The target was a CdiI immunity protein domain-containing protein from Pseudomonadaceae, possibly a single domain of it.

Target sequence, whose residues carry no prefix: MGVLEVCLDVLEIRNWISEKLMLIRSDISKEAFSDISHYMTHGEYEMAFEYLLLEVMDLKLNEKFIDGEVVEIAVCLGLDRDYHYDENFWQRLSSIWGRILYEVAES

Starting antibody Fv, with heavy (H:) and light (L:) chains each numbered sequentially: VH: EVQLVESGGGLVQPGGSLRLSCAASGFTINKYGIHWVRQAPGKGLEWVAYIFPYQGQTSYADSVKGRFTISADTSKNTAYLQMNSLRAEDTAVYYCAREQPSETRPYFFYLGYWGQGTLVTVSS VL: DIQMTQSPSSLSASVGDRVTITCRASQSVFLSLAWYQQKPGKAPKLLIYSAANLQSGVPSRFSGSRSGTDFTLTISSLQPEDFATYYCQQSVTPYPFTFGQGTKVEIK

Predicted starting complex, target first:
Amino acid sequence: MGVLEVCLDVLEIRNWISEKLMLIRSDISKEAFSDISHYMTHGEYEMAFEYLLLEVMDLKLNEKFIDGEVVEIAVCLGLDRDYHYDENFWQRLSSIWGRILYEVAES
Amino acid sequence: EVQLVESGGGLVQPGGSLRLSCAASGFTINKYGIHWVRQAPGKGLEWVAYIFPYQGQTSYADSVKGRFTISADTSKNTAYLQMNSLRAEDTAVYYCAREQPSETRPYFFYLGYWGQGTLVTVSS
Amino acid sequence: DIQMTQSPSSLSASVGDRVTITCRASQSVFLSLAWYQQKPGKAPKLLIYSAANLQSGVPSRFSGSRSGTDFTLTISSLQPEDFATYYCQQSVTPYPFTFGQGTKVEIK
């Protein structure tokens, strides 16, 4: 019997991104909202999440988000290993909402 | 081997103070979150406090905030729980526990290592 | 703070029975849920992390599952060493960790 891994399903991820996009709609540009919405309607949730969180970090809206939720969604989407816009995405996200054990971070 | 040993428990009167120690071996406490969890006789587990010494982060349960202080001395590899203004409802076995990141998702933490506990009795 | 409500508070079962314990979170905790086993006079022992992942050394008769904010610990065939109290615990940062009130599993 191998290790059983559970991650959030696509519907939960989609609903979370939609809720957070609406939460910050008035804080982001019409272009950013339109681009993220486009990714959402085409099922590109990795792209939508990354763009959304880059906007949040750049606009310093970090406190509107719950640390463990942000990290969980990112990991479930594989964005701790693979990025679409910013090579430093995971490093930036984890420094804000994550906590990396000293030994783990240095390996 | 990872070990945690609590000490400093005992009998104390209401309003008194007591300092618990959590001596760690097999790892460096600076690099891990250390928690205190208590259990009143015949009752369930109650989380009390947390420290991540590497970044100096602390957090407390509302029931102890303002009365208890968690700290760490990395040179002694020991965490402490300073308990002031003690009340009868603080009577419990106090455990210290170390966070363990999940084996496959190192960004998520669970209490994988526990000490044997030390009894604190607050009574007139 | 996130409240964790366990049910039942206690149950009686025979060796070989399938045992199910549930835990409900007052708000979403995603997968940040662990199950612990505690025997009298002993410290708790981690059984399940991330809702469904078995900790190393835990028998495969233990399993965890999630449906929304409802979490279940299942023991597929109860063994004599499984009579204990079981706790769920959420670990969503930056919230204070909270435990369920526990479920005592007793021999029938």

None of these binders was made or assayed, so all structures and effects on binding are predictions.

In step 1, L:F30Q was predicted to bind far worse than the starting design. L:Phe30, in CDR-L1, had rested against Leu8, Trp16, Glu69, Glu72 and Ile73, whereas the variant had no reliable docked structure. A polar amide was probably a poor substitute for a ring against the leucine, tryptophan and isoleucine.

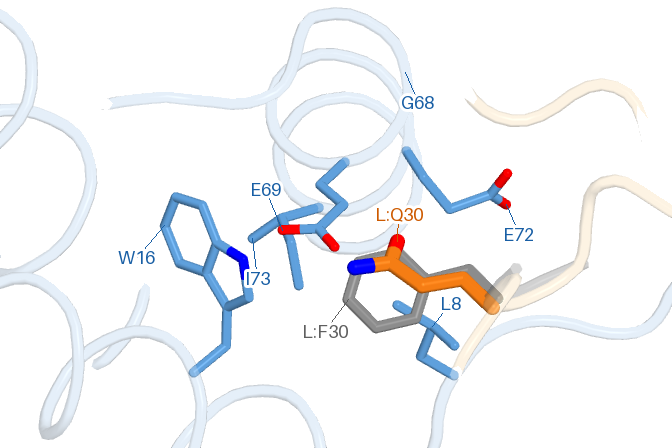
L:F30Q laid onto the earlier pose near Leu8, Trp16 and Ile73, with the old side chain gray, the new one orange and target residues blue. Dashes in these pictures mark polar contacts in a single prediction; only those that persist from model to model count as bonds in the text.

Step 2 combined H:P106A/H:F108Y in CDR-H3, and predicted binding was much weaker. The proline had touched Val104, and the phenylalanine Val71, Glu72 and Val75. The variant could not be placed with confidence. Either a more flexible loop or a hydroxyl beside the valines might have been responsible.

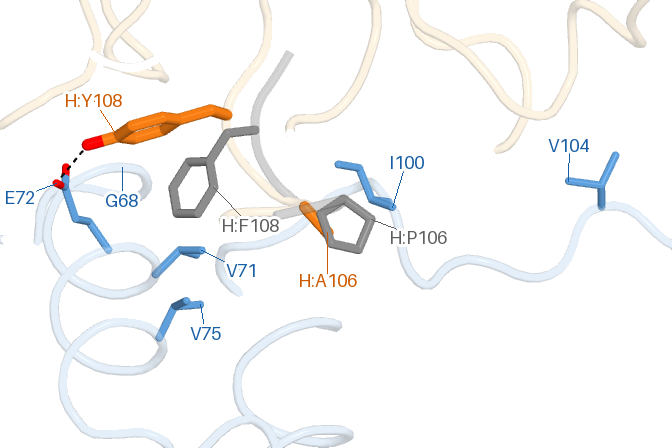
H:P106A/H:F108Y with Val71, Glu72, Val75 and Val104.

H:Y107F/H:F108P, in step 3, was predicted to be very harmful. H:Tyr107 had lain against Asp80, Trp90 and Ile100. The pair removed its hydroxyl and the neighboring ring while constraining the backbone, and no dependable complex emerged to show which mattered.

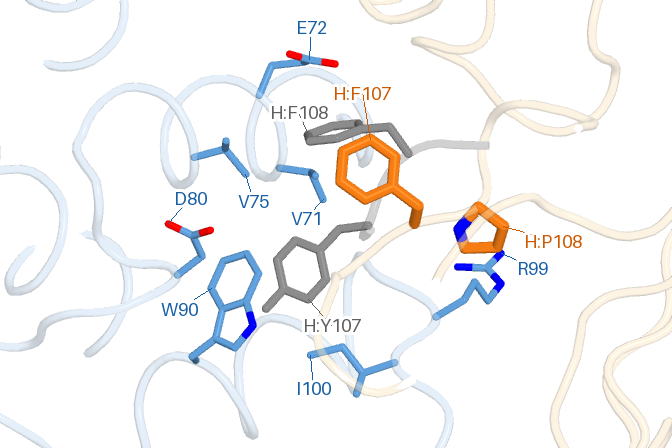
H:Y107F/H:F108P with Val71, Val75, Asp80 and Trp90.

Step 4 introduced L:N53L in CDR-L2, which was predicted to bind more tightly. Asparagine had only grazed Leu4, Glu5 and Val6, but leucine packed against Glu5 and Val6, probably because it better matched the valine and the glutamate's aliphatic stem. This design became the incumbent, the best so far and the basis for further changes.

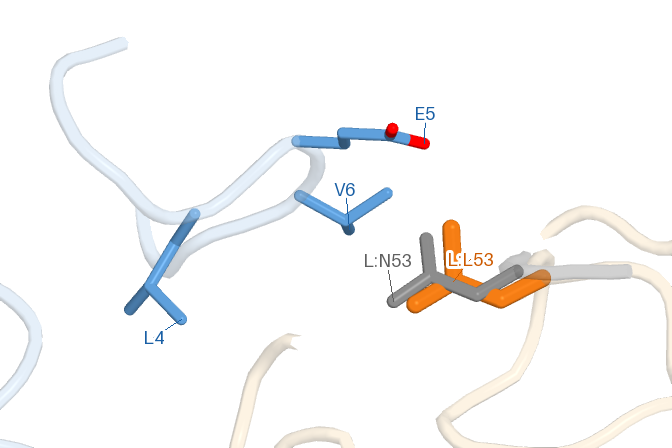
L:N53L beside Leu4, Glu5 and Val6.

With H:Y32F/H:Y50F/L:F30L in step 5, predicted binding was weaker. H:Phe32 lost the tyrosine's contact with Tyr102, and H:Phe50 still touched Arg99 but could not hydrogen-bond to it. L:Leu30 kept Leu8, Glu69 and Glu72 without reaching Trp16 or Ile73. Any of these losses could have contributed.

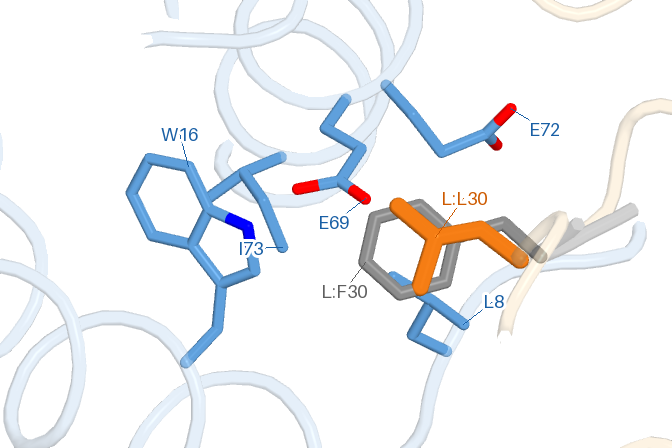
L:F30L with Leu8, Trp16, Glu69, Glu72 and Ile73.

Step 6, H:R105Y/L:L31I/L:T93Y, was predicted to bind far more weakly. In the incumbent, H:Arg105 formed a salt bridge with Glu72, L:Leu31 fitted against Val6, Cys7 and Glu72, and L:Thr93 hydrogen-bonded to the Gly68 backbone. The variant's placement was uncertain, so the effects of lost charge and altered shape could not be separated.

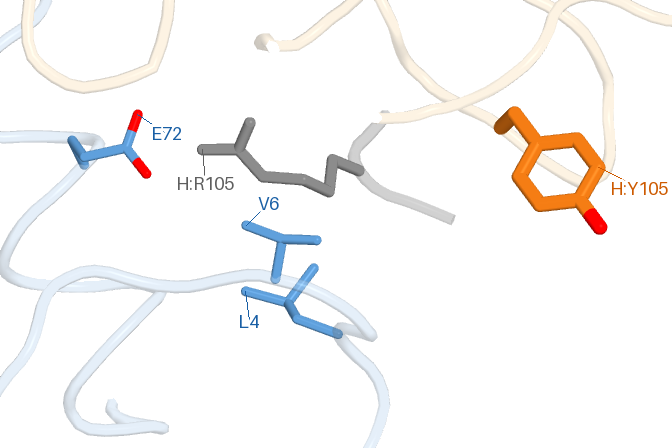
H:R105Y laid onto the earlier pose near Leu4, Val6 and Glu72.

For step 7, L:S50R/L:T93S was predicted to bind better. L:Ser50 had made no lasting contact, whereas arginine reached the Val6 backbone with a hydrogen bond and Glu72 with a salt bridge. H:Arg105 gave up Glu72 and settled against Val75 and Asp80. L:Ser93 kept the backbone-to-backbone bond to Gly68 but lost threonine's additional one. The new arginine was the likelier source of the gain, though it was not tested alone. Both changes entered the incumbent.

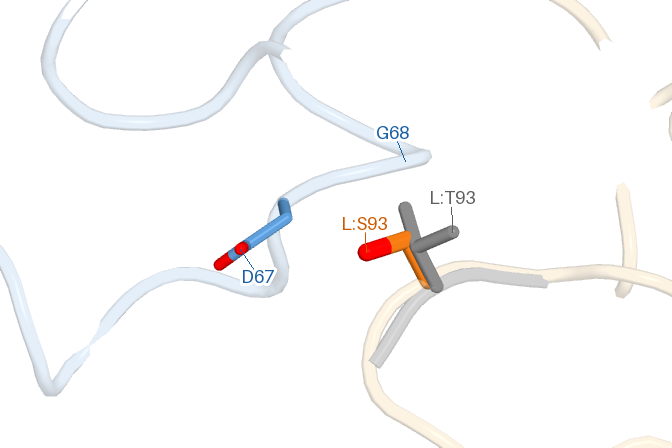
L:T93S beside Asp67 and Gly68.

H:E103K, in step 8, was predicted to be harmless, with no clear benefit, and was not kept. Glutamate and lysine each merely brushed Val3, which suggested that charge mattered little at this edge of the interface.

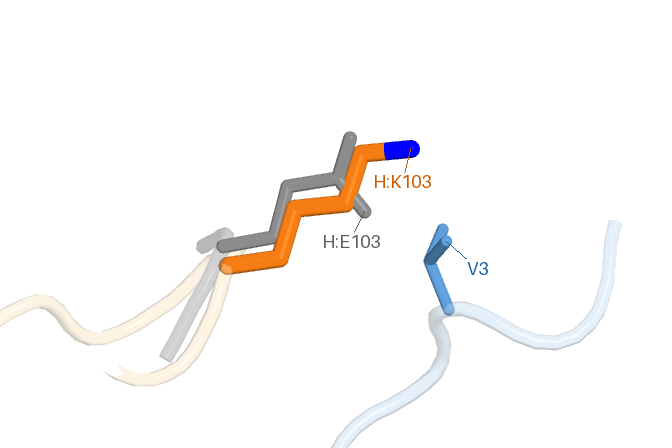
H:E103K near Val3.

Predicted binding was much weaker in step 9, with H:Y54F/H:F108R/L:R50V. The binder shifted, and H:Phe54 met Leu101 instead of Tyr102. H:Arg108 left the ring's site at Val71, Glu72 and Val75 and only skimmed Gly98, Arg99 and Leu101, while L:Val50 lost the bonds to Val6 and Glu72. Giving up a hydrophobic anchor and a salt bridge together plausibly unsettled the complex.

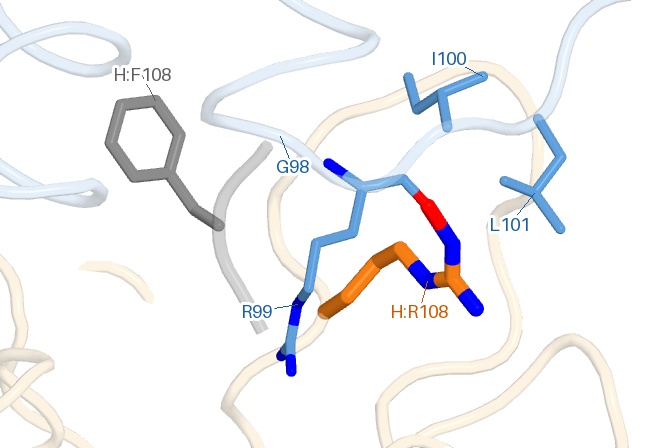
H:F108R near Gly98, Arg99 and Leu101, with the old binder laid onto the new pose.

Step 10 tested L:F30K alone, and it was predicted to be very harmful. As with glutamine, no trustworthy arrangement was found. Although Glu69 and Glu72 bordered the site, a positive charge apparently could not replace the ring's packing against Leu8, Trp16 and Ile73.

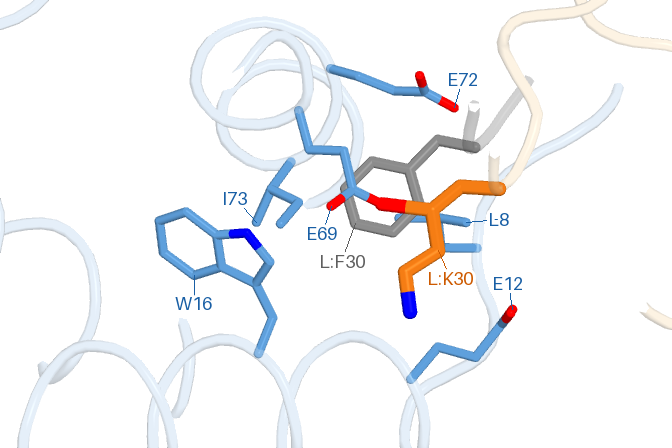
L:F30K with Leu8, Trp16, Glu69, Glu72 and Ile73.

In step 11, H:Y32L/H:F52L/H:S102E left predicted binding about the same, and the incumbent stood. H:32 and H:102 had no persistent target contact before or after, and H:Leu52 leaned on Arg99 as phenylalanine had. H:Lys31 and H:Tyr54 lost their contacts with Tyr102, which hinted that these were dispensable.

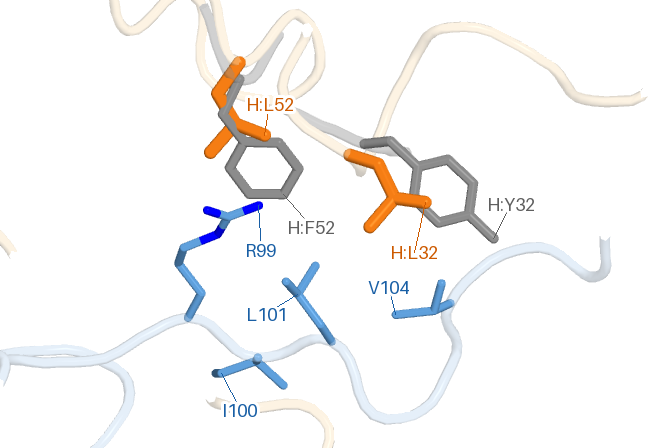
H:Y32L/H:F52L near Arg99, Ile100, Leu101 and Val104.

The step 12 variant, H:R105Y/L:R50M/L:S93A, was predicted to bind far worse. It removed the salt bridges from H:Arg105 to Asp80 and from L:Arg50 to Glu72, and its position on the target was unresolved. Because alanine could in principle keep the backbone bond to Gly68, the lost charges were the likelier cause.

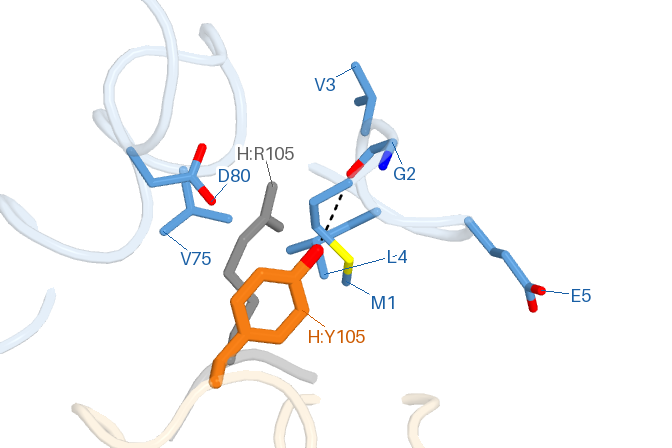
H:R105Y with Met1, Leu4, Val75 and Asp80.

Step 13 brought H:E103K/H:T104D/L:V92L, and predicted binding was stronger. H:Lys103 just reached Gly2. H:Asp104 traded threonine's contact with Val3 and hydrogen bonds to Glu5 and Arg81 for packing on Leu4, while H:Arg105 gained Met1, Leu4 and a bond to the Gly2 backbone. In CDR-L3, the longer L:Leu92 sat against Ile66 and Gly68, which valine had hardly reached. The lysine had been neutral alone, so the gain probably came from the leucine, the rearranged CDR-H3 or both. All three changes passed into the incumbent.

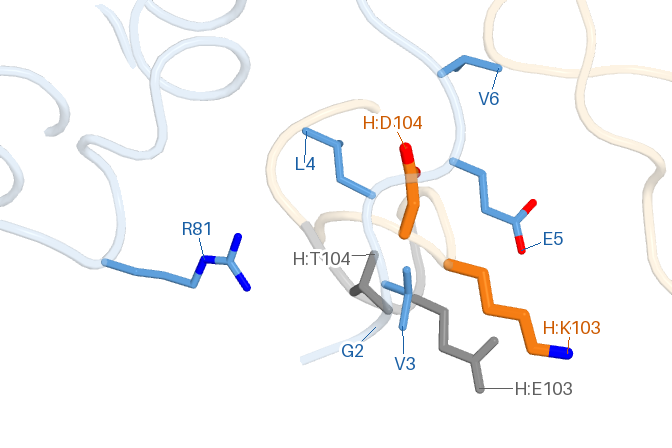
H:E103K/H:T104D with Gly2, Val3, Leu4, Glu5 and Arg81.

H:Y32W/H:F52W/H:D104G, in step 14, was predicted to bind about as well and was not adopted. H:Trp32 found Val104, H:Trp52 stayed on Arg99, and H:Gly104 lost Leu4. H:Arg105 exchanged its contacts with Met1, Gly2 and Leu4 for a salt bridge to Glu5, so gains and losses may have balanced.

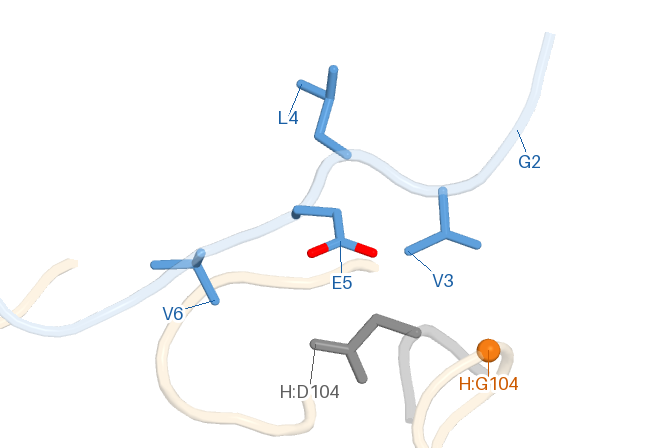
H:D104G beside target residues Gly2 through Val6.

Step 15, H:D104Q/L:S93N, was predicted to be neutral, leaving the incumbent in place. Glutamine made only glancing contacts where aspartate had packed on Leu4. L:Asn93 preserved the backbone bond to Gly68 and added contacts with Asp67 and Arg99. Together with step 14, this suggested that aspartate was not essential at H:104.

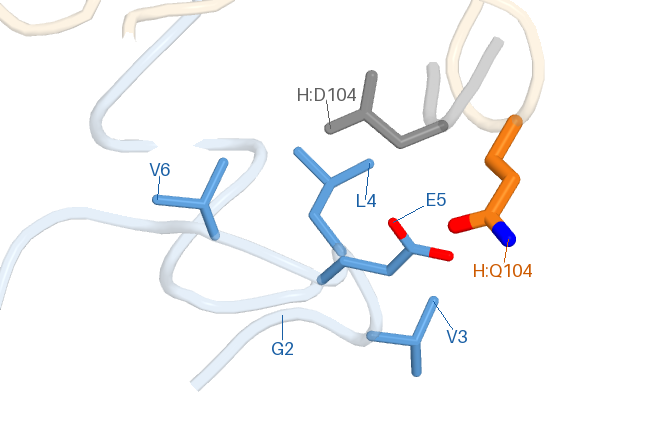
H:D104Q beside Val3, Leu4 and Glu5.

In step 16, L:L92R/L:S93T was predicted to bind much more weakly. The binder moved, and L:Arg92 lay loosely by Glu69, without leucine's hold on Ile66 and Gly68. L:Thr93 still hydrogen-bonded to Gly68, but the backbone-to-backbone bond was gone. Threonine had been accommodated here earlier, so suspicion fell mainly on the long, charged arginine at a nonpolar contact.

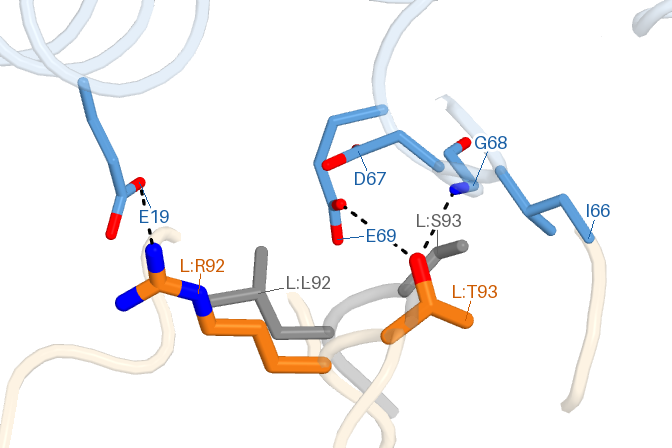
L:L92R/L:S93T near Ile66, Gly68 and Glu69, with the old binder laid onto the new pose.

H:R105Y/L:F30I was predicted to be harmful in step 17. H:Tyr105 retained Leu4 and Val75 and hydrogen-bonded to Arg81, but lost Met1, Gly2 and the salt bridge to Asp80. L:Ile30, like leucine before it, missed Trp16 and Ile73. Relieving the close approach of H:Arg105 to the like-charged Arg81 apparently did not offset these losses.

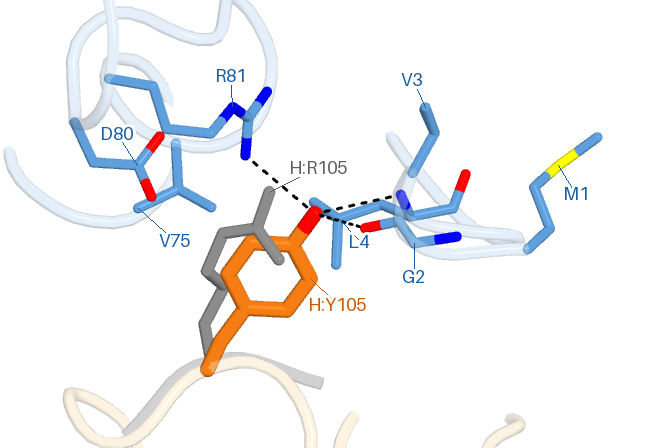
H:R105Y with Met1, Gly2, Val75, Asp80 and Arg81.

With L:P94N in step 18, the design was predicted to bind worse. Both residues packed against Asp67, so the local contacts did not explain the result. More distant contacts with Met1 and Glu5 disappeared, and proline may have helped by holding CDR-L3 in shape.

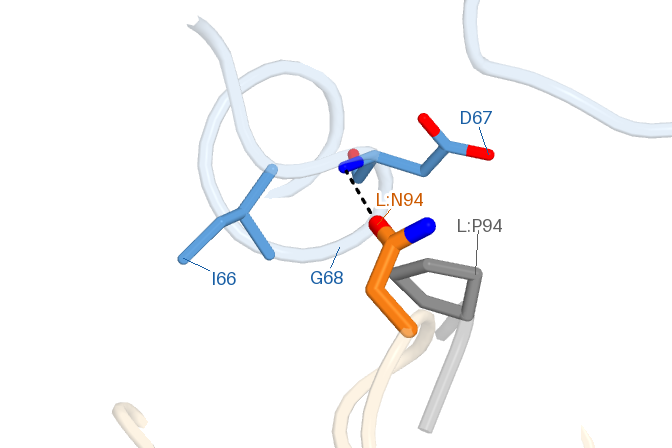
L:P94N beside Ile66, Asp67 and Gly68.

The best design was therefore that of step 13, carrying H:E103K/H:T104D/L:S50R/L:N53L/L:V92L/L:T93S. It had a confidently modelled interface and was predicted to bind far better than the starting antibody.

Its sequence was: VH: EVQLVESGGGLVQPGGSLRLSCAASGFTINKYGIHWVRQAPGKGLEWVAYIFPYQGQTSYADSVKGRFTISADTSKNTAYLQMNSLRAEDTAVYYCAREQPSKDRPYFFYLGYWGQGTLVTVSS VL: DIQMTQSPSSLSASVGDRVTITCRASQSVFLSLAWYQQKPGKAPKLLIYRAALLQSGVPSRFSGSRSGTDFTLTISSLQPEDFATYYCQQSLSPYPFTFGQGTKVEIK

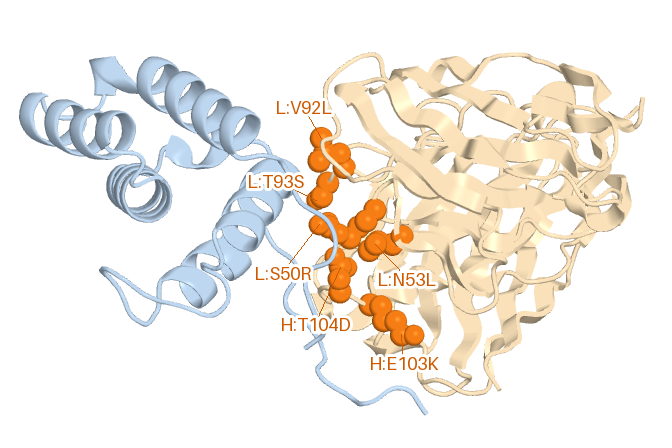
The final complex, with the target pale blue, the binder pale orange and side chains that differ from the start as orange spheres.

Overall, the predictions favored hydrophobic anchors supported by well-placed arginines. The clearest need was for phenylalanine at L:30, spanning Leu8, Trp16 and Ile73. Every design that kept pace also retained H:Phe108 against Val71 and Val75 and H:Tyr107 against Asp80 and Trp90, although neither was changed alone. Leucine was favored at L:53 against Glu5 and Val6 and, less certainly, at L:92 against Ile66. The preferred designs paired L:Arg50 with Glu72 and H:Arg105 with Asp80, and kept L:Pro94 beside the backbone bond from L:93 to Gly68. H:Tyr50, H:Glu99 and H:Phe109 surrounded Arg99, while H:32, H:52 and H:102 to H:104 appeared tolerant of varied side chains.

The predictions argued against polar or charged residues at L:30 and against replacing L:Pro94 with asparagine. On the evidence of combined changes, they also disfavored aliphatic residues at L:30, arginine at H:108 or L:92, and the removal of either arginine at L:50 or H:105.